# Design review: a minibinder against a Pseudomonadaceae replication initiation factor domain

The starting design was a 90-residue helical minibinder, modelled against a replication initiation factor domain-containing protein from Pseudomonadaceae. It lay along the target's C-terminal helical stretch and reached across to neighbouring strands and loops.

Target sequence: MPTRLDACVDWEEEGFFDSVSAALIQFAQDNRLAINQQGDWVRGEARTLYLGSKDSPVRLVLYEKGYEQGGDAPKEWVRMEVRIRPKREHRAAVSTWEPQNAFEAAWVPAAVQFLGWEALVKRAVGTVWKRSDDDRARAALLRQYGAIIASWASE

Starting binder sequence: HIPGFTEEEEERLEELMDLAWDEAEEEGMELGYEDKKIIALYLGLVVKGVSPERAAAILRRKLDPEEVDRYIEWLERFYAAVRAAEEADQ

Structure prediction before any mutation:
């Protein structure tokens, strides 16, 4: 079962990050959601905005994807990403989700409604859906090394 | 179920592994299986109550110390942040 589901929508518009990030910051302040900002917000380059704490099962991330890709990638390429990290008891339910269900989680519908989602999504240039392979890696690592960790801890 | 871990310890280790792997990748690290392993082993030791300094020392002794040292500073900051968040949540 997945430990993480990412649902992404992309835009390529000048000024998109500026206007949408300002609105998301206002939404987060109005709703007392944690905010984290990374990148060069003074020059408006390679910025990332996080809504929701890093421990939260639901986070919304807006970032200048063009800077992340580098090279000749369009600098106005922006990605909005909803990240779902279901708690153990909810992982089975999340494993049946279609990509759009991530945008229906928790406070996300209210945030995208605040942005005017219907008009905004019509301007999108693409979507990306991603499930994590971390469930397999975690299971394999704990199976192989769990008892060894316990042994090392008691030395 | 992991021999030597309580249910609570196992659940906590699984949560920390997922969180750490996600945060490292958000910071631009590319994690292969061996990198995820180093992170998981460190987190397993601290979940069992081993101090960060001793966990690092154990890993340097049991694994390739050059590879371990790529992650130790980040892991110490990560775990300190986890501890601080838990204390605030009381």

On binder helix 1, Met17 and Trp21 rested against target Arg138 and Leu141, while Asp18, Asp22, Glu23 and Glu26 formed salt bridges with basic target residues. Helix 2 laid Tyr33, Lys37, Leu41 and Leu45 along a largely hydrophobic strip running from target Ala137 to Ala153. Helix 3 gathered Ile58, Leu59 and Lys62 around target Trp152.

All structures and binding outcomes here were computed predictions, and none was tested by experiment. Each variant was made by substituting binder residues in the current lead, the best design up to that point.

## 1. Leu41→Lys and Ile58→Val

In the starting design, Leu41 on helix 2 sat among target Tyr145, Ile149 and Trp152, and Ile58 on helix 3 also touched Trp152. The prediction was that binding would be severely compromised if both substitutions were made. No reliable binding pose emerged. Burying a lysine charge among hydrophobic side chains was a likely cost, although the shorter valine may have contributed.

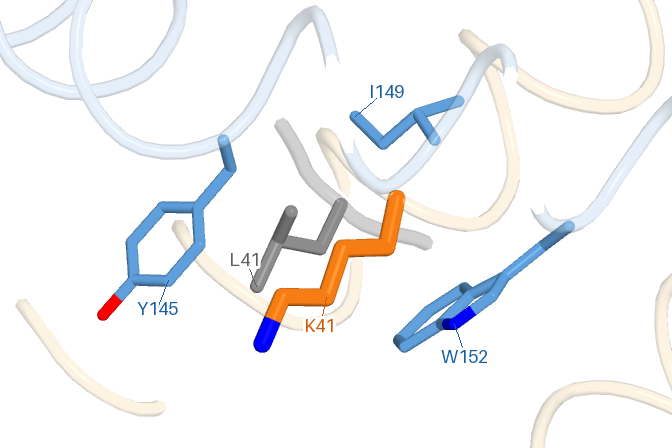
Leu41→Lys near target Tyr145, Ile149 and Trp152, with the old side chain in gray, the new one in orange and target residues in blue. Throughout, dashed lines are the polar contacts of just the one model drawn; the discussion ignores those that don't recur across predictions.

## 2. Tyr33→Arg and Lys48→His

On helix 2, Tyr33 covered target Ala137, Ala140 and Leu141 and hydrogen-bonded to Gln144, while Lys48 leaned on target Ala153. Together the substitutions decreased the binder's predicted affinity, and the starting design remained the lead. The variant's placement was uncertain. Arginine may have been a poor replacement for a ring on that nonpolar patch, but its effect could not be separated from the histidine's.

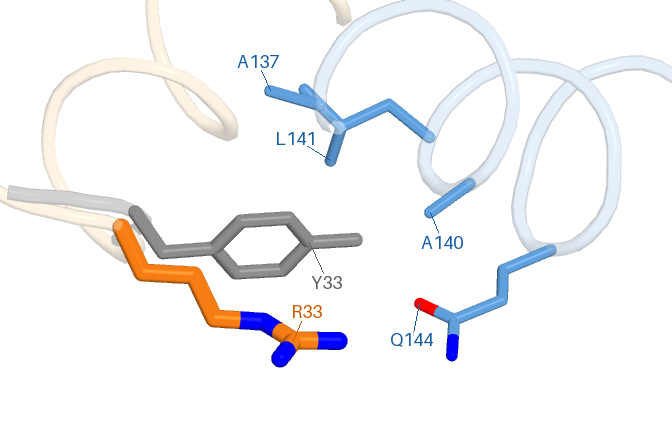
Tyr33→Arg, with the variant laid onto the earlier design's pose, beside target Ala137, Ala140, Leu141 and Gln144.

## 3. Asp22→Glu and Glu30→Lys

Asp22 on helix 1 paired with target Arg4 and Arg85 but lay close to the like charge of target Asp134. Glu30, in a loop, had no lasting contact. After these substitutions, the binder was predicted to hold the target more tightly, and the variant became the current lead.

Glu22 formed salt bridges with target Arg59, Arg83 and Arg85, and its extra methylene probably carried the charge away from Asp134 and into this basic cluster. Lys30 found no steady partner, though a longer-range charge effect remained possible. Elsewhere, binder Leu19 met target Lys54, and binder Tyr33 lost its hydrogen bond.

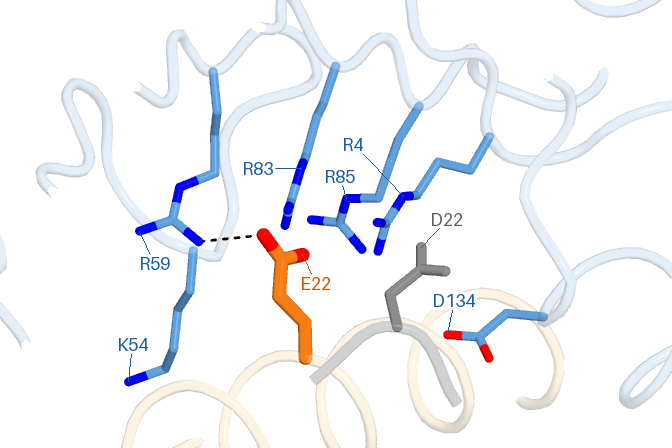
Asp22→Glu among target Arg4, Lys54, Arg59, Arg83, Arg85 and Asp134.

## 4. Phe5→Glu, Leu41→Val and Ile58→Ala

Phe5, early in helix 1, touched target Ile149 and Ala150. Leu41 lay against target Tyr145, Ile149 and Trp152, sharing the last with Ile58. Were these substitutions made, the modelling indicated, binding would be greatly weakened. The complex could not be modelled with confidence. Shortening residues 41 and 58 plausibly left a gap around the target tryptophan, though no single substitution could be blamed.

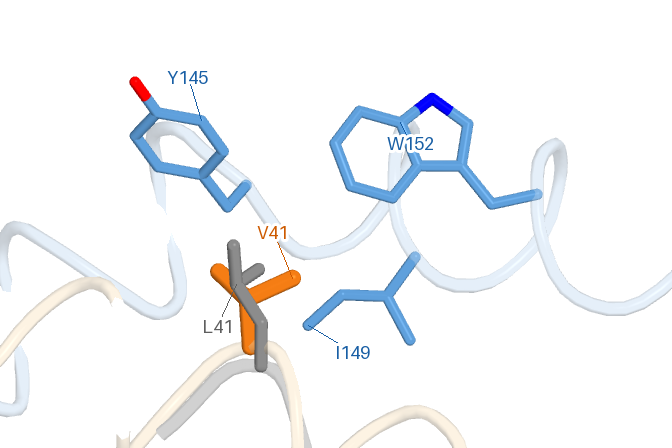
Leu41→Val beside target Tyr145, Ile149 and Trp152.

## 5. Trp21→Phe, Glu23→Ser and Arg54→Glu

On helix 1, Trp21 spanned target Asp134, Ala137, Arg138 and Leu141, and Glu23 formed a salt bridge with target Lys54. The binder's Arg54, on helix 3, hydrogen-bonded to the backbone of target Glu155. The combined change lowered predicted affinity and was dropped.

Phe21 reached only Asp134, Ser23 touched Lys54 without pairing charges, and Glu54 had no stable contact. These losses apparently outweighed gains elsewhere, including a salt bridge from binder Glu25 to target Arg83.

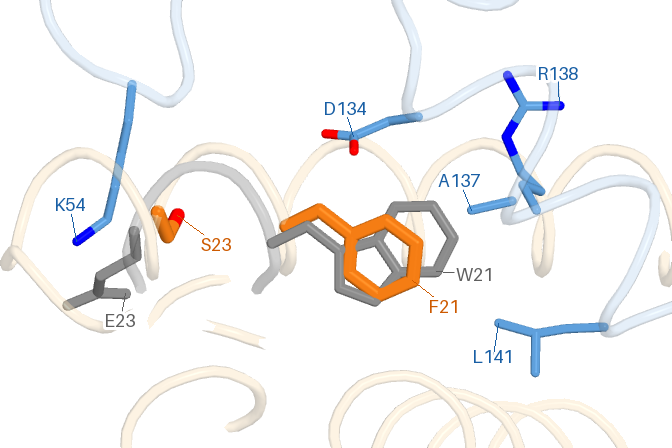
Trp21→Phe and Glu23→Ser with target Lys54, Asp134, Ala137, Arg138 and Leu141.

## 6. Ile2→Val and Ile39→Val

Ile2, in the N-terminal loop, rested on target Leu142 and Gly146, whereas Ile39 on helix 2 made no consistent contact. With both shortened, the binder was expected to hold on more loosely than the current lead.

Val2 kept the same partners and Val39 gained none. Binder Met17 lost target Leu142 and binder Leu19 lost target Lys54, but other contacts appeared, so the interface offered no clear explanation.

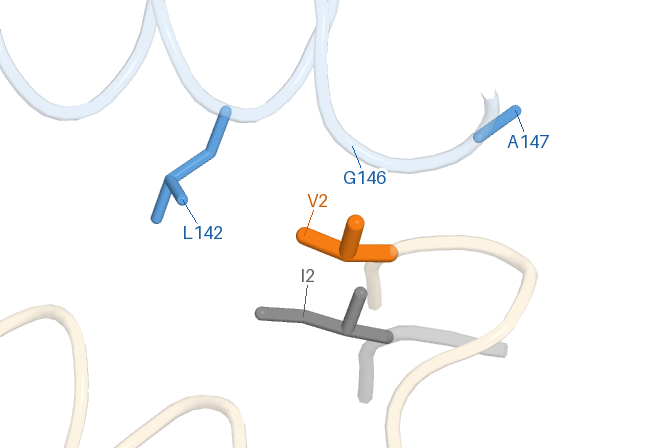
Ile2→Val next to target Leu142, Gly146 and Ala147.

## 7. Trp21→Phe, Glu22→Asp and Glu23→Gln

These neighbours sat on helix 1. Trp21 covered the target helix between Asp134 and Leu141, Glu22 engaged target Arg59, Arg83 and Arg85, and Glu23 paired with target Lys54. If all three were replaced, binding was predicted to suffer badly. No dependable pose was found. A smaller ring, a shorter acid and a neutral amide probably weakened packing and charge pairing along the same helical turn.

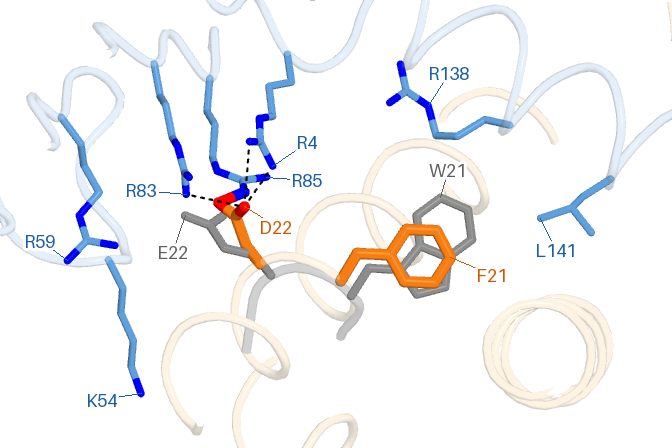
Glu22→Asp and Trp21→Phe with target Arg4, Lys54, Arg59, Arg83, Arg85, Arg138 and Leu141.

## 8. Glu11→Lys and Glu25→Phe

On helix 1, Glu11 lay against target Arg88, and Glu25 only grazed target Arg83. These substitutions reduced the binder's computed affinity and were not kept.

Lys11 merely brushed target Met1 and Thr3, while Phe25 settled on target Tyr50. Removing two acids and adding a lysine opposite an arginine-rich surface may have cost more than the new aromatic contact returned.

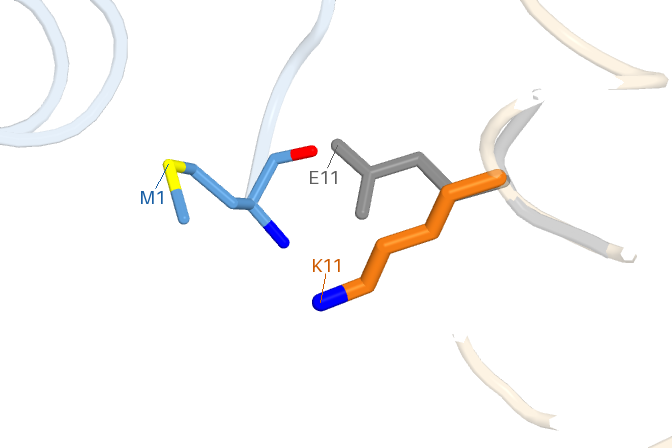
Glu11→Lys near target Met1, with the old binder laid onto the new pose.

## 9. Glu27→His, Leu45→Ser and Lys62→Gly

Glu27 on helix 1 skimmed target Gln38, and Leu45 on helix 2 nestled against target Ile149, Trp152 and Ala153. Lys62 on helix 3 lay along Trp152 and paired with target Glu155. After the substitutions, the binder's predicted hold was far looser than the current lead's. Its position was unresolved. Serine and glycine probably removed much of the nonpolar cover around Trp152, and glycine may also have destabilized helix 3.

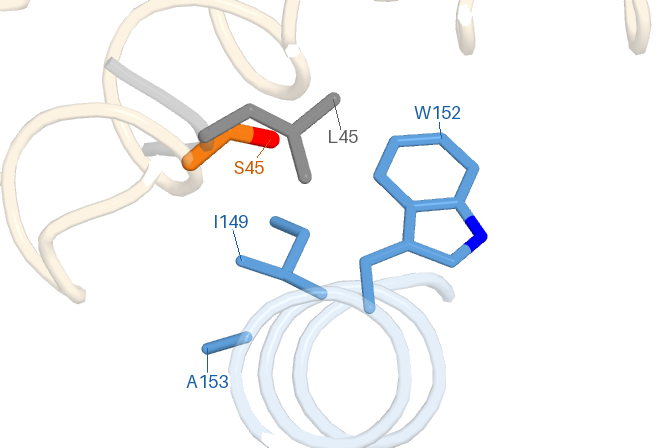
Leu45→Ser facing target Ile149, Trp152 and Ala153.

## 10. Glu7→Asp and Leu59→Phe

Glu7 on helix 1 had only a glancing contact with target Arg88, while Leu59 on helix 3 touched target Trp152. With this pair in place, binding would be compromised, according to the prediction.

Asp7 stayed just as marginal, and Phe59 no longer contacted the target steadily. Lost packing on the tryptophan was the likelier cause, perhaps because the rigid ring could not fit where leucine had.

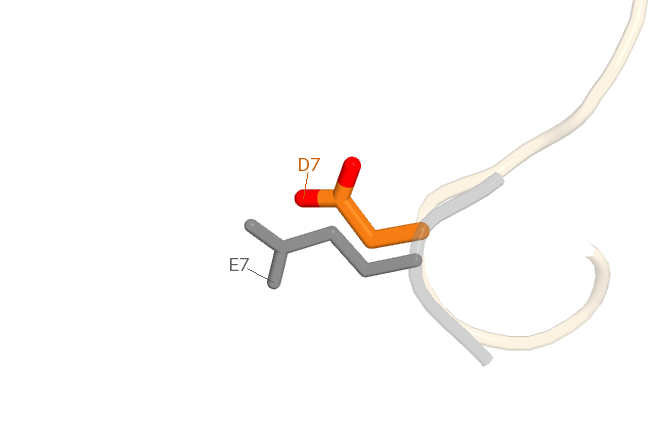
Glu7→Asp, with no target residue close enough to be drawn.

## 11. Glu15→Met and Asp18→Glu

On helix 1, Glu15 had no regular partner, while Asp18 hydrogen-bonded to target Thr3 and formed a salt bridge with target Arg138. The double change decreased predicted affinity. The modelled complex was too uncertain to show why. A longer acid at position 18 may have fitted those partners poorly, or the lost charge at position 15 may have mattered.

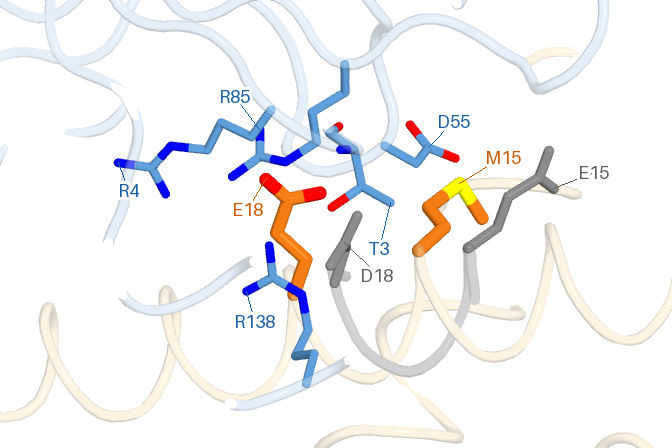
Asp18→Glu and Glu15→Met with target Thr3, Arg4, Asp55, Arg85 and Arg138.

## 12. Glu10→Asp and Leu45→Phe

Glu10 on helix 1 made no sustained contact, whereas Leu45 fitted against target Ile149, Trp152 and Ala153. So altered, the binder was predicted to grip the target much more loosely than the current lead did. It adopted no convincing pose. Phenylalanine probably crowded a site suited to leucine, although aspartate, a weaker helix former, could have added to the loss.

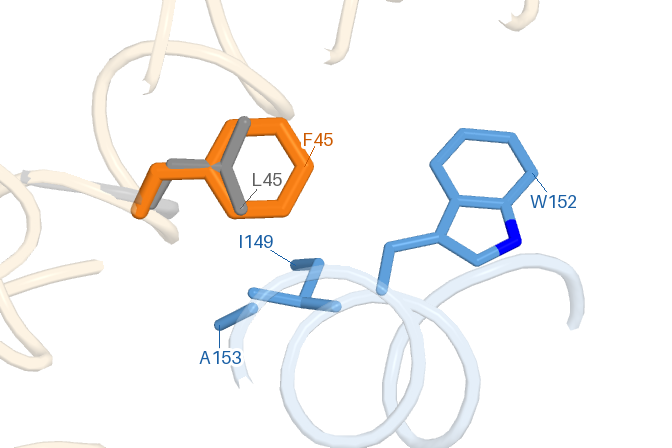
Leu45→Phe against target Ile149, Trp152 and Ala153.

## 13. Glu26→Trp and Ile58→Glu

Glu26 on helix 1 reached the target's strands, hydrogen-bonding to Asn36, resting on Tyr50 and pairing with Arg59. Ile58 touched target Trp152. If both were exchanged, binding was expected to be heavily impaired. New contacts could not be assigned reliably. Both sites were plausibly mismatched, with a bulky ring replacing a paired charge and an acid entering a hydrophobic cluster.

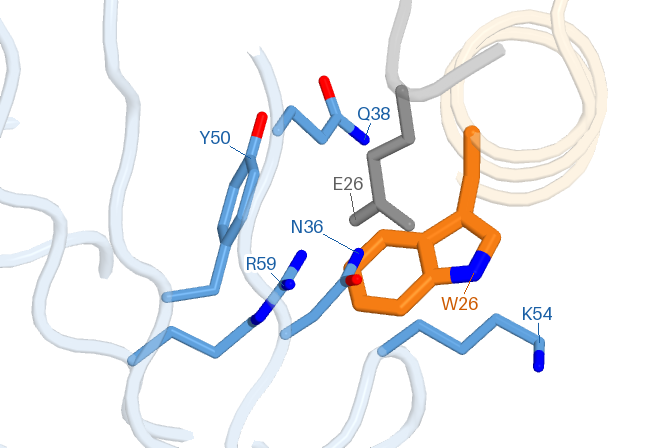
Glu26→Trp among target Asn36, Gln38, Tyr50, Lys54 and Arg59.

## 14. Tyr33→Phe and Lys36→Phe

On helix 2 of the current lead, Tyr33 lay over target Ala137 and Leu141, and Lys36 formed a salt bridge with target Asp134. The two phenylalanines sharply reduced computed affinity. No trustworthy arrangement of the complex resulted. Because Phe33 preserved the ring, losing the lysine's charge seemed the likelier cause, though neither substitution was tried alone.

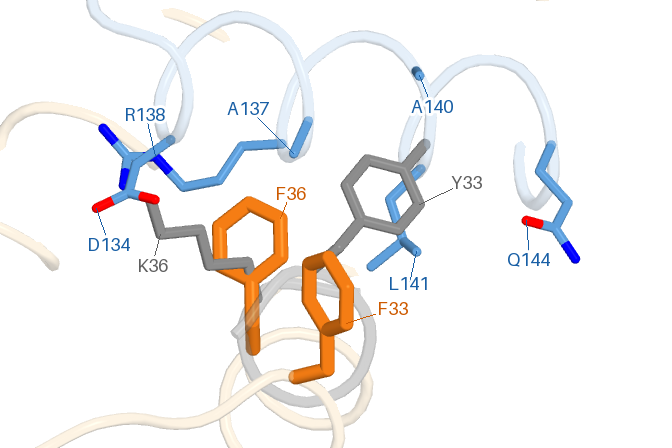
Tyr33→Phe and Lys36→Phe with target Asp134, Ala137, Arg138, Ala140, Leu141 and Gln144.

## 15. Leu13→Ile, Ile58→Phe and Lys62→Tyr

Leu13 on helix 1 touched target Leu142. Ile58 and Lys62 flanked target Trp152, with the lysine also pairing with target Glu155. After these substitutions, the binder's modelled hold was far weaker than the current lead's. The binding geometry was left in doubt. Two added rings may have overfilled the space around Trp152, and tyrosine could not replace the salt bridge.

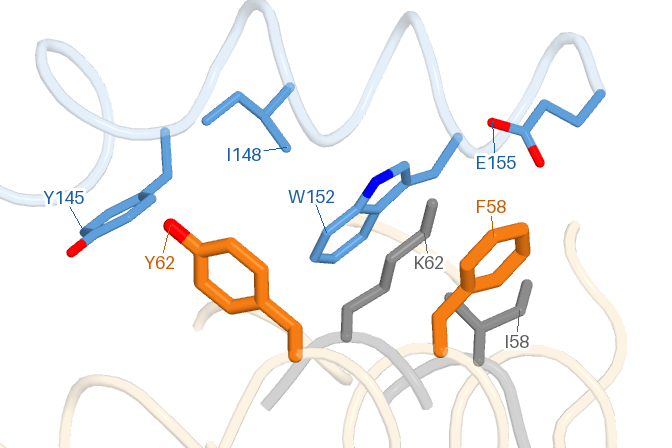
Lys62→Tyr and Ile58→Phe near target Tyr145, Ile148, Trp152 and Glu155.

## 16. Met17→Leu, Lys37→Val and Leu45→Thr

Met17 on helix 1 lay across target Arg138, Leu141 and Leu142. On helix 2, Lys37 ran along target Leu141 and Tyr145, and Leu45 met target Ile149, Trp152 and Ala153. Making these substitutions would, by prediction, damage binding severely. The binder could not be placed with any certainty. Shorter, branched side chains probably thinned the packing along the hydrophobic strip, and valine and threonine also tend to suit helices poorly.

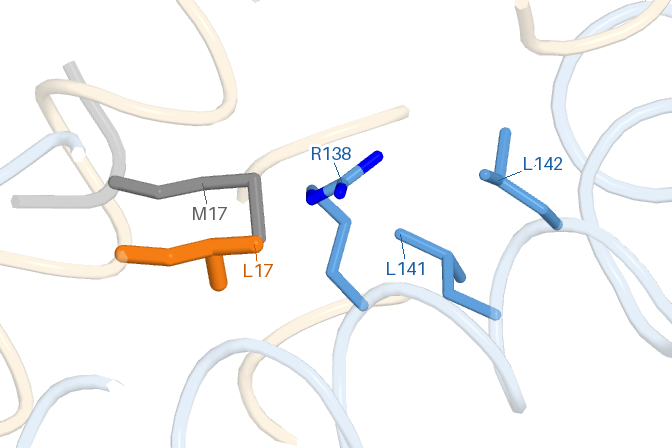
Met17→Leu beside target Arg138, Leu141 and Leu142.

## 17. Phe5→Glu, Asp18→Tyr and Ala40→Tyr

Phe5 rested on target Ile149 and Ala150, and Asp18 bonded to target Thr3 and Arg138. Ala40 on helix 2 scarcely reached target Leu141 and Ile149. Together the substitutions greatly increased the binder's predicted affinity, and the variant became the current lead.

Tyr18 lay against target Arg4, Asp134 and Arg138 and hydrogen-bonded to Arg138, while Tyr40 made full contact with Leu141 and Ile149. Glu5 had no steady partner, and binder Leu13 and Glu14 left target Leu142, but binder Tyr33 regained its hydrogen bond to target Gln144. The tyrosines probably filled underused space and more than repaid the losses, although the share of each substitution was unknown.

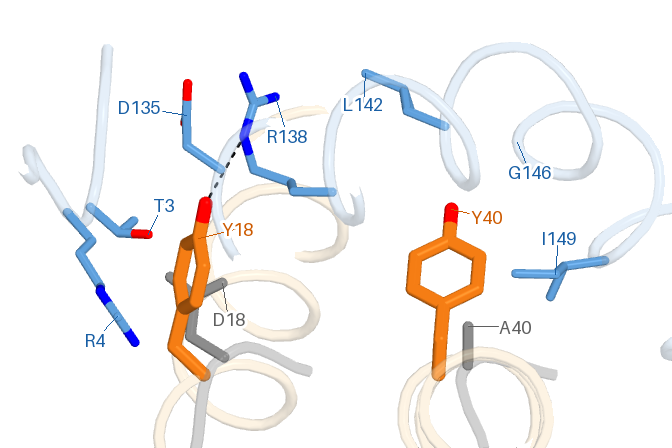
Asp18→Tyr and Ala40→Tyr with target Thr3, Arg4, Asp135, Arg138, Leu142, Gly146 and Ile149.

## The final design and what the predictions favored

Variant 17 was the best design overall, with predicted binding far stronger than at the start. It carried Asp22→Glu and Glu30→Lys from variant 3, together with Phe5→Glu, Asp18→Tyr and Ala40→Tyr.

Final binder sequence: HIPGETEEEEERLEELMYLAWEEAEEEGMKLGYEDKKIIYLYLGLVVKGVSPERAAAILRRKLDPEEVDRYIEWLERFYAAVRAAEEADQ

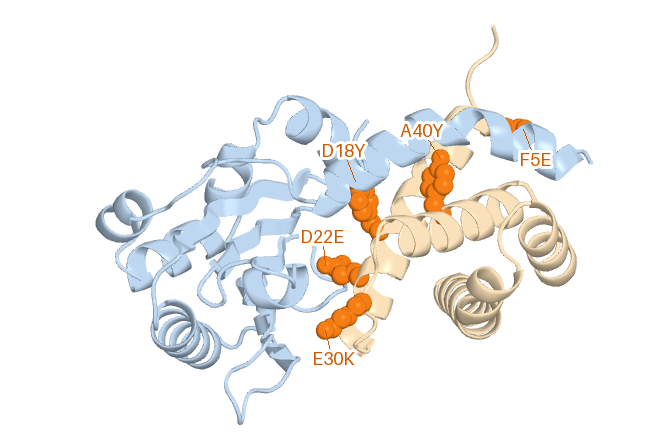
The whole final complex, with the target in pale blue, the binder in pale orange and side chains that differ from the start as orange spheres.

The predictions favored close nonpolar packing around target Ile149 and Trp152, supplied by binder Leu41, Leu45, Ile58, Leu59 and the aliphatic part of Lys62. Every variant that altered this group lost ground, whether the replacement was smaller, aromatic or charged, though each carried more than one substitution. Large rings were better placed at binder positions 18, 21, 33 and 40, where tyrosines and a tryptophan covered the target helix from Asp134 to Ile149. With Tyr18 and Tyr40 present, the binder's Phe5 was dispensable.

Around that core, the predictions favored complementary charges: glutamates at binder positions 22 and 26 for the cluster of target Arg59, Arg83 and Arg85, and at 11 and 15 for the patch of target Arg88 and Arg91. Binder Lys36 matched target Asp134, and binder Arg61 and Lys62 matched target Glu155. The changes to avoid were burying a charge or changing side-chain size around target Trp152, shortening the side chains along the hydrophobic strip, and giving up salt bridges without substantial packing in return.